Engineer: The target is a RES family NAD+ phosphorylase from Xanthobacter: MNRFKGVVYRAHHPNWNFGPMSGDGAVHHGGRFSPVGLPALYASLRPETAWLEAQQGFPFKARSLVMCAYDVDCEGVLDLTTEAGQEAAGTSLKELACPWEDRREQGSATWRLSAGLRAKGCAAILVRSFAPGAEQFDVNIVFWRWSGDAPSNVRLSEKSLRQFRKIKIE

The starting design is a 69-residue minibinder: QAAYRLEPLYTMEFGGRRYKVYLLSPPPPDDDDDDDDDDDPPSAVLVIVPEDDDDADEFIRKVAEALFN

Predicted complex (target, then binder):
């Protein structure tokens, strides 16, 4: 497990309450790497990736989004974007990509993976995005522990948001 | 009641559609003595709306209400 230091992005379609630092959406609905009841913060290493993640499955009229940026300095990050990292964690790309929503009742393999990694002290994982249109360079980070302090430092960053005015998404 | 600042940043294109990107930030304080003046940093976010979306203003108001209330 390694230290990750960088900027990450989260996009969300707010129908109701949302908080940029809140993992409560994952608590109520679950996610690929977190069962219902487990807080988790899902973010992406690039704003384009965050956009793809947030657009999947949306109705036509739900296309407006809110995007946040975060400065991250986090210990205990496991890189599952490589075969070596996947093998070290006892998983595979096929397992990481499983249809976790269809398996909510029986339990997703990715939820069992998450539980095992958390028990070993893992705070977060890097993993490729499986959103439609994503490519292998589209990477997400999923936090199971985060705060405004070490060792899982995640802080909102207005500065990083302003620097994206020069990025084109085509 | 304008309870937020909205700064246009750029446009982007995704899936053949164009979007306007704004920085949404908290309102400036009415008085110098906003009550909690020593901690709670305001949260700025990007708001990304379809360029031809007539409901953009309502979306922005709802987001600002959720963030800054």
């Amino acid at each position: 497990m390694n230290r990750f230091k960088g900027v990450v992005y989260r996009a969300h379609h707010p129908n109701w309450n949302f908080g940029p630092m809140s993992g409560d959406g994952a608590v109520h609905h679950g996610g690929r790497f977190s069962p219902v009841g487990l807080p988790a913060l899902y973010a992406s290493l690039r704003p384009e990736t965050a956009w793809l993640e947030a657009q999947q499955g949306f109705p036509f009229k739900a296309r407006s989004l809110v995007m946040c940026a975060y400065d991250v300095d986090c210990e205990g990050v496991l890189d599952l974007t490589t075969e070596a990292g996947q093998e070290a964690a006892g998983t595979s790309l096929k397992e990481l990509a499983c249809p976790w929503e269809d398996r909510r009742e029986q339990g997703s393999a990715t939820w069992r993976l998450s539980a095992g990694l958390r028990a070993k002290g893992c705070a977060a994982i890097l993993v490729r995005s499986f959103a439609p249109g994503a490519e292998q360079f589209d990477v997400n980070i999923v936090f199971w522990r985060w705060s405004g302090d070490a060792p899982s430092n995640v802080r909102l960053s207005e500065k990083s948001l302003r620097q994206f005015r020069k990025i084109k998404i085509e | 009641q304008a309870a937020y600042r909205l700064e246009p940043l750029y446009t982007m294109e995704f899936g053949g559609r164009r979007y306007k990107v704004y920085l949404l930030s908290p309102p400036p304080p009415d008085d110098d003595d906003d009550d909690d003046d020593d901690d709670d940093p305001p949260s700025a976010v990007l708001v990304i709306v379809p360029e031809d979306d007539d409901d953009a203003d309502e979306f922005i108001r709802k987001v600002a209400e959720a963030l800054f209330n």

Where do they meet?

Analyst: The binder's third strand pairs with the target strand at Leu65 and Met67. The binder's other strands cover target helices bearing Trp51, Glu158, Leu161, Arg162 and Phe164, while its helix lies against target Pro14, Phe18 and Pro20. All structures and binding effects here are computational predictions, not measurements.

Engineer: What about leucine in place of binder Met12, methionine in place of Val45 and glutamine in place of Pro50?

Analyst: Predicted binding is reduced. Met45 reaches beyond target Val66 to Pro20 and Cys68, but Leu12 loses target Trp51, and Gln50 trades packing on target Arg63 and Ser64 for a backbone hydrogen bond. Lost packing may outweigh the gains.

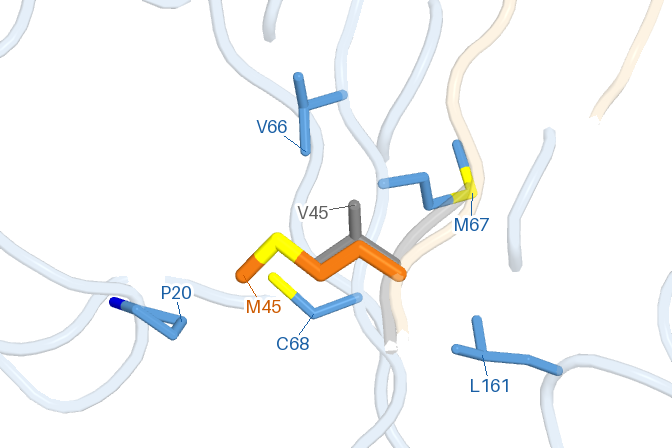
Methionine in place of Val45 near target Pro20, Val66 and Cys68, with the old side chain gray, the new orange and target residues blue. Here and below, any dashes link polar atoms that lie close in one sampled model; a bond that most other predictions lack is treated as absent in the text.

Engineer: Phenylalanine in place of binder Leu23?

Analyst: Predicted binding is essentially unchanged. Either side chain rests on target Glu158, Leu161 and Arg162, so the ring finds no new partner.

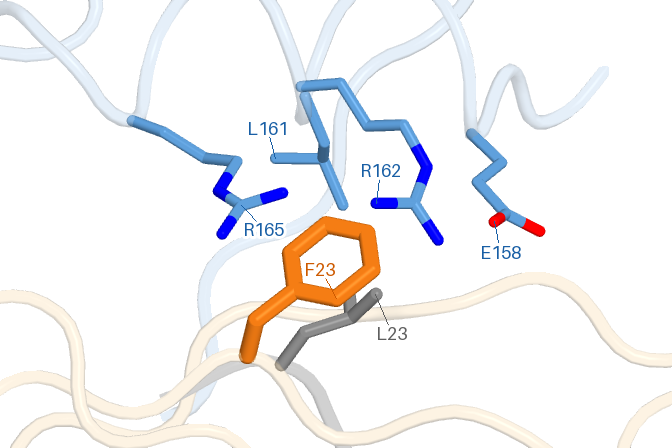
Phenylalanine in place of Leu23, near target Glu158, Leu161 and Arg162.

Engineer: Phenylalanine in place of binder Met12?

Analyst: This improves predicted binding, and the mutant becomes the parent. Phe12 keeps methionine's contacts with target Trp51 and Ile169, while neighboring binder Phe14 gains target Gln55 and Ile169. A rigid aromatic ring probably fits against the tryptophan better than a flexible chain does.

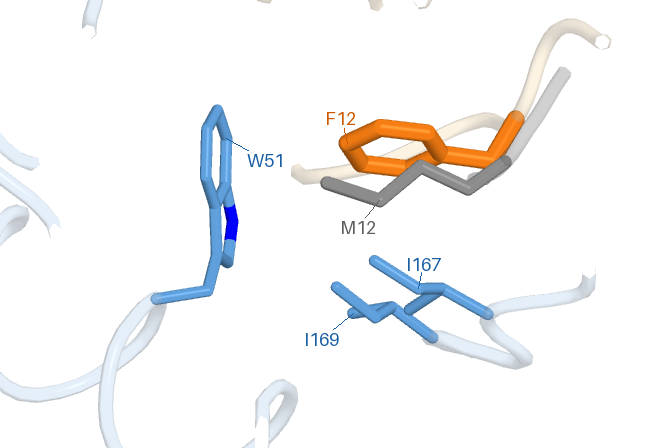
Phenylalanine in place of Met12, near target Trp51 and Ile169.

Engineer: Tryptophan in place of binder Phe14?

Analyst: Predicted binding stays about level. The larger ring keeps target Trp51, Gln55 and Ile169 but gives up Leu52, so Phe14 stays.

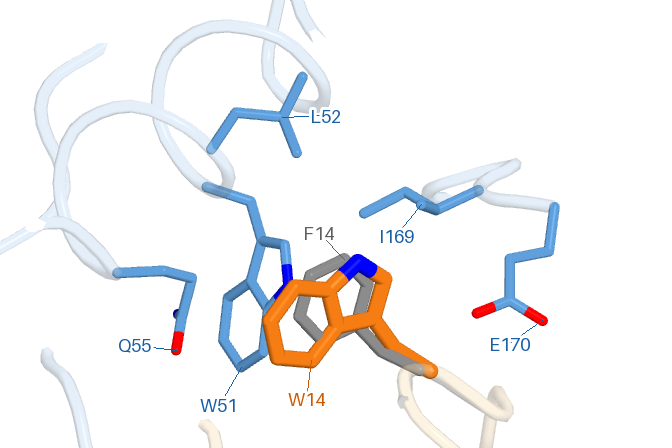
Tryptophan in place of Phe14, near target Trp51, Leu52, Gln55 and Ile169.

Engineer: In the binder's helix, leucine in place of Ala66?

Analyst: There is no real change in predicted binding. Leucine reaches target Phe18, where alanine has no steady contact in this parent, but that apparently adds little.

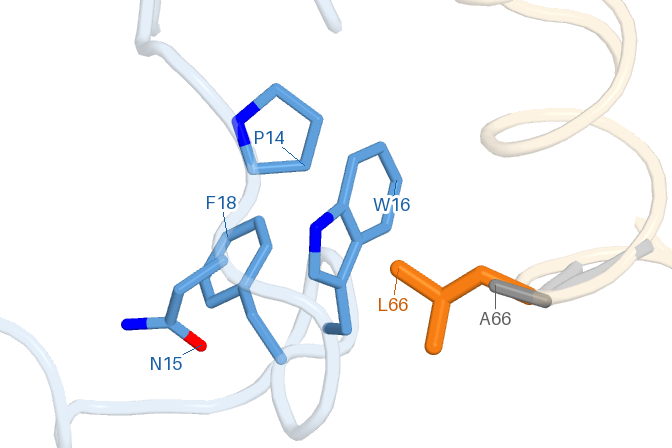
Leucine in place of Ala66, near target Trp16 and Phe18.

Engineer: Tryptophan in place of binder Arg17, isoleucine in place of Val45 and asparagine in place of Ile48?

Analyst: Predicted binding is greatly reduced, and the complex cannot be modelled with confidence. In the parent, Ile48 sits against target Trp51 and Met67 and pairs its backbone with Leu65. A polar asparagine plausibly suits that spot poorly, though the other mutations may contribute.

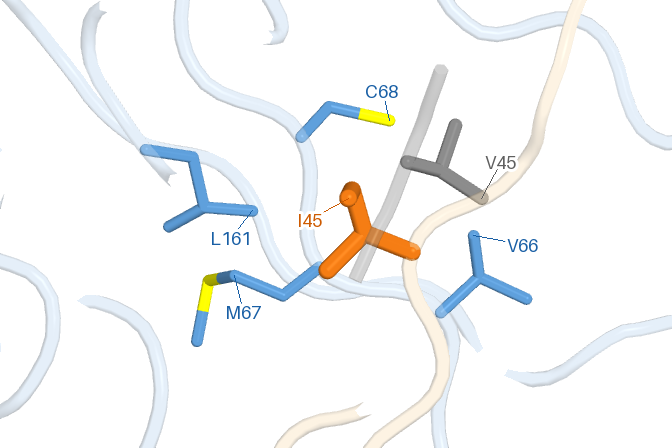
Isoleucine in place of Val45, near target Val66 and Cys68.

Engineer: Tryptophan in place of binder Tyr10, threonine in place of Phe14 and phenylalanine in place of Arg17?

Analyst: The mutant leaves predicted binding roughly unchanged. Trp10 shifts from target Lys166 and Ile167 to Phe164 and Arg165, dropping a hydrogen bond. Thr14 retains only target Trp51, while Phe17 adds target Lys61. Gains and losses may cancel.

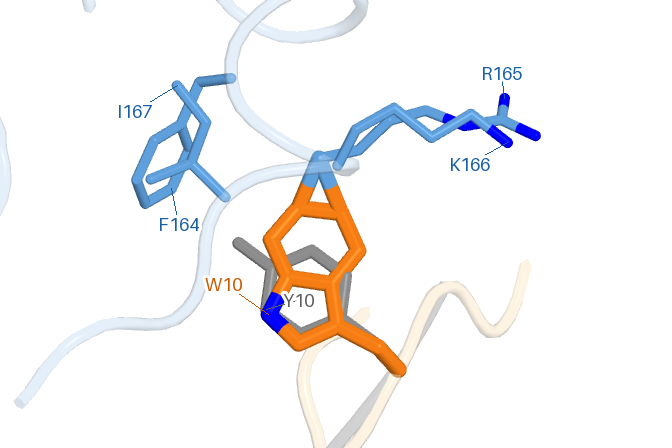
Tryptophan in place of Tyr10, near target Phe164 and Arg165.

Engineer: Threonine in place of binder Tyr10, tryptophan in place of Phe14 and arginine in place of Ser25?

Analyst: Predicted binding is improved, making this the new parent. Where serine had no steady contact, Arg25 forms a salt bridge with target Glu158, despite the like charge of nearby Arg162. Thr10 settles on target Phe164 and Arg165, and binder Val21 also reaches Phe164. Trp14 was neutral alone, which points toward the other mutations without separating them.

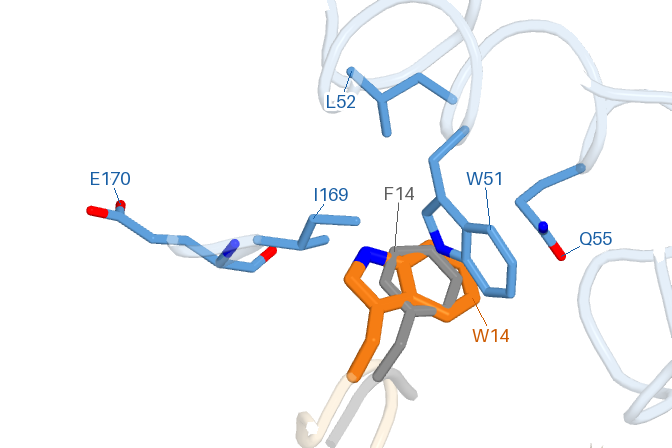
Tryptophan in place of Phe14, near target Trp51, Gln55 and Ile169.

Engineer: Arginine in place of binder Leu9, phenylalanine in place of Leu23 and threonine in place of Ser43?

Analyst: Here predicted binding is reduced. Leu9 lay against target Arg165; Arg9 puts a positive charge beside it, although it hydrogen-bonds to the backbone of target Arg162. Binder Glu7 loses its salt bridge to Arg162, and Thr43 leaves target Leu156. Phe23 was tolerated earlier, so charge repulsion is a reasonable suspect.

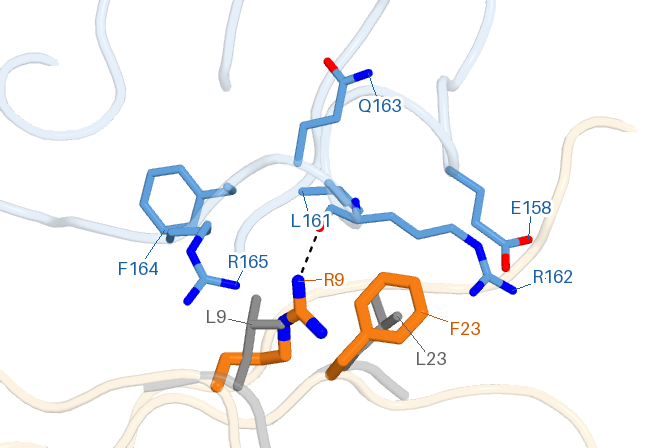
Arginine in place of Leu9 and phenylalanine in place of Leu23, near target Glu158, Arg162 and Arg165.

Engineer: Proline in place of binder Val63?

Analyst: That sharply reduces predicted binding. Proline keeps target Val66 and adds Pro14, but it lacks the backbone hydrogen a helix needs. Distortion could explain why binder Arg17 and Pro50 lose target Ala62, and binder Asp53 its hydrogen bond to target Ser64.

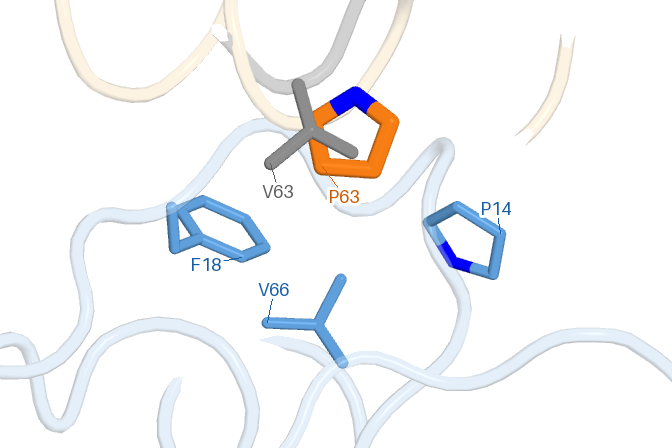
Proline in place of Val63, near target Pro14, Phe18 and Val66.

Engineer: Phenylalanine in place of binder Arg17, lysine in place of Leu46 and phenylalanine in place of Asp53?

Analyst: Predicted binding is much reduced. Lys46 keeps the strand pairing and hydrogen-bonds to the backbone of target Leu161, but brings charge into leucine's hydrophobic seat among target Met67, Leu161 and Phe164. Phe53 cannot replace the hydrogen bond to target Ser64. Either could outweigh Phe17's added packing.

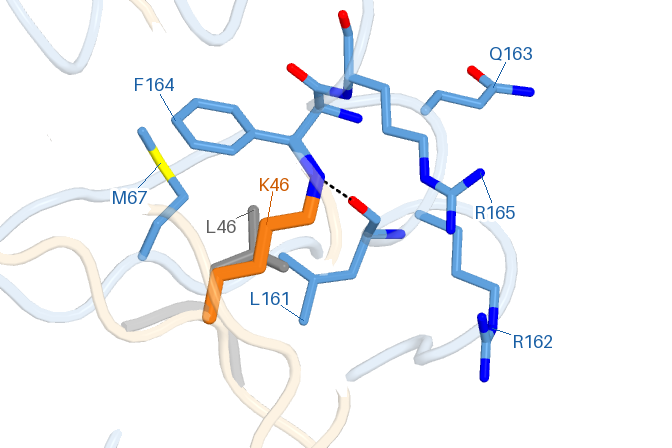
Lysine in place of Leu46, near target Met67, Leu161 and Phe164.

Engineer: Phenylalanine in place of binder Leu9, tryptophan in place of Phe12 and leucine in place of Phe59?

Analyst: The result is reduced predicted binding. Phe9 moves from target Arg165 to Arg162 and Phe164, and Trp12 loses target Ile169. Leu59 keeps only target Pro14, whereas phenylalanine also covered Ser64, Leu65 and Val66. The thinner packing may be responsible.

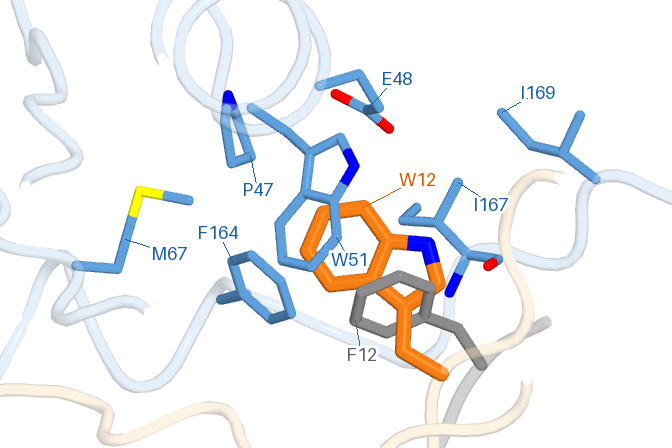
Tryptophan in place of Phe12, near target Trp51, Phe164 and Ile169.

Engineer: Histidine in place of binder Leu23, tyrosine in place of Leu46 and valine in place of Leu67?

Analyst: A large reduction in predicted binding follows. His23 loses target Glu158 and Arg162, Val67 loses target Pro20, and the Glu7 salt bridge disappears. Tyr46 hydrogen-bonds to the backbone of target Leu161, but its side chain leaves Met67 and may be too bulky.

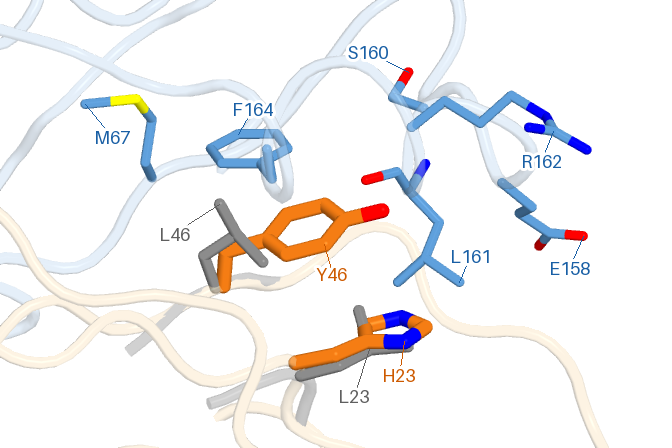
Tyrosine in place of Leu46 and histidine in place of Leu23, near target Met67, Leu161 and Phe164.

Engineer: Leucine in place of binder Trp14, phenylalanine in place of Leu46 and serine in place of Val49?

Analyst: Predicted binding is again strongly reduced. Leu14 gives up target Gln55 and Ile169, and Ser49 exchanges packing on target Ser64 for a hydrogen bond. Phe46 keeps leucine's partners, yet binder Leu23 and Arg25 lose packing on the neighboring target helix. No single mutation can be blamed.

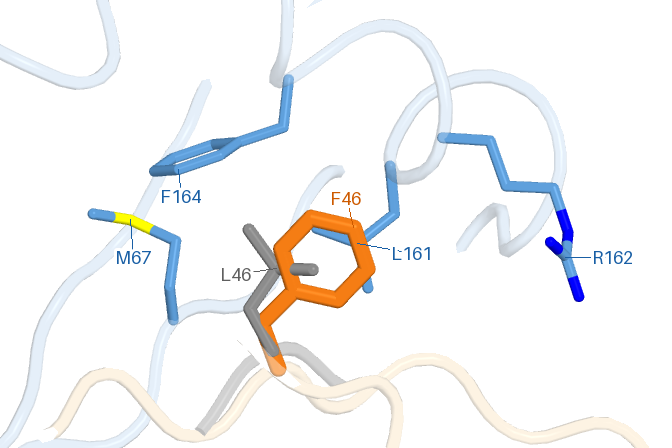
Phenylalanine in place of Leu46, near target Met67, Leu161 and Phe164.

Engineer: Valine in place of binder Ala2, proline in place of Asp30 and glutamine in place of Ala66?

Analyst: Predicted binding barely moves. Neither loop position has a steady target contact, before or after. Alanine only grazed target Phe18; Gln66 hydrogen-bonds to the backbone of target Asn15 and Phe18 and touches Trp16, without evident benefit.

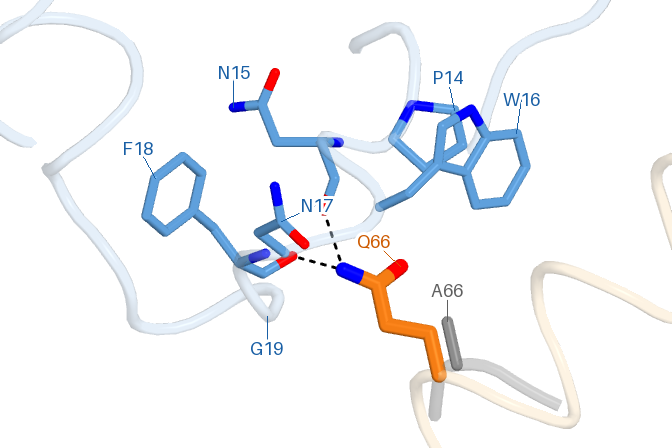
Glutamine in place of Ala66, near target Asn15, Trp16 and Phe18.

Engineer: Phenylalanine in place of binder Leu46, by itself?

Analyst: That alone reduces predicted binding. The ring still meets target Met67, Leu161 and Phe164, but binder Glu7 and Leu23 lose target Arg162, and binder Thr10 loses Phe164. The extra bulk seems to ease neighboring strands away from the target.

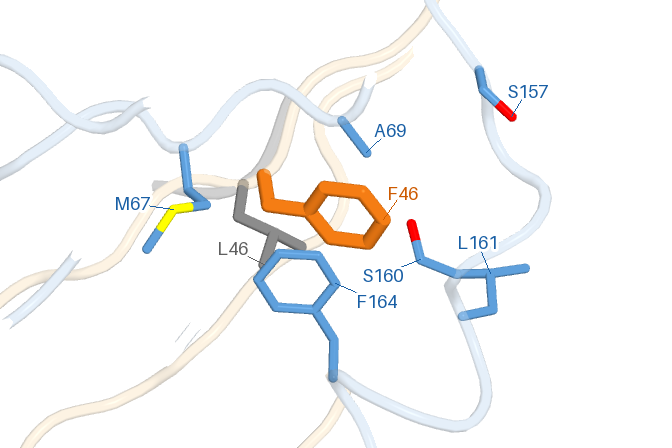
Phenylalanine in place of Leu46, near target Met67, Leu161 and Phe164.

Engineer: Threonine in place of binder Ser43, by itself?

Analyst: Predicted binding holds steady. This loop residue swaps target Leu156 for Pro20, apparently an even trade. That strengthens the suspicion that Arg9 caused the loss when they appeared together.

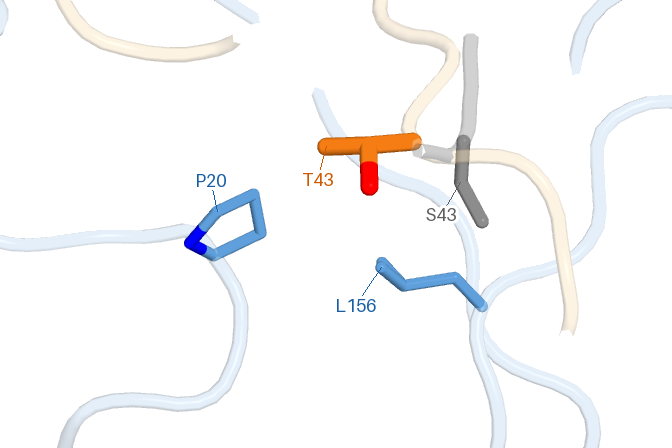
Threonine in place of Ser43, near target Pro20 and Leu156.

Engineer: Threonine in place of binder Asp40?

Analyst: Predicted binding is effectively the same, as expected for a loop position where neither residue steadily touches the target.

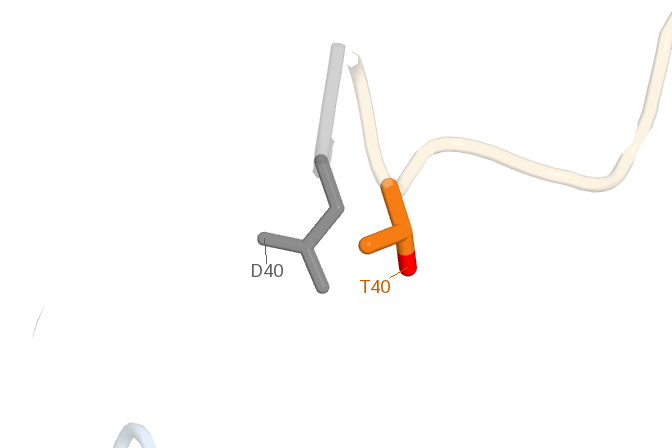
Threonine in place of Asp40, with no target residue close enough to draw.

Engineer: Which design comes out best?

Analyst: The parent carrying Thr10, Phe12, Trp14 and Arg25. Its predicted binding is greatly improved over the start, and its interface is confidently modelled: QAAYRLEPLTTFEWGGRRYKVYLLRPPPPDDDDDDDDDDDPPSAVLVIVPEDDDDADEFIRKVAEALFN

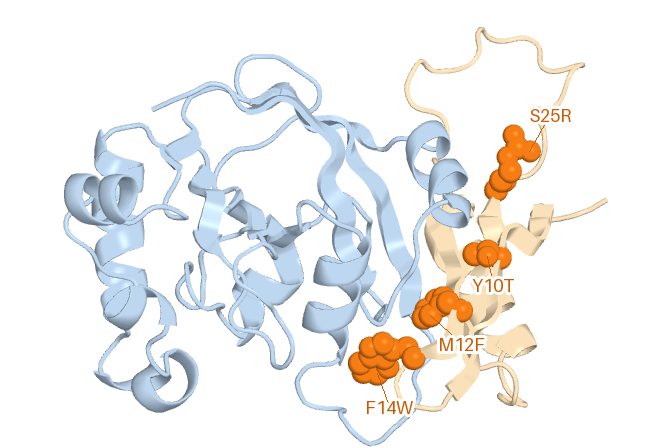
The final complex, with the target pale blue, the binder pale orange and side chains that differ from the start as orange spheres.

Engineer: So what does this target want from a binder?

Analyst: The predictions favor a strand paired with target Leu65 and Met67, carrying moderately sized hydrophobic side chains, Leu46 and Ile48. Beside target Trp51 and Ile169, they favor binder Phe12, with either phenylalanine or tryptophan at 14. Binder position 23 accepts leucine or phenylalanine against target Leu161.

The best design also pairs binder Glu7 with target Arg162 and binder Arg25 with target Glu158, and keeps binder Phe59 and Asp53 at target Ser64, though none of these is tested alone.

The predictions disfavor phenylalanine at binder position 46 and proline at helix position 63. Less directly, they warn against polar or charged residues at 46 and 48, and positive charge at 9, beside target Arg165. Added contacts at binder position 66 and the loop mutations at 2, 30, 40 and 43 offer no predicted gain.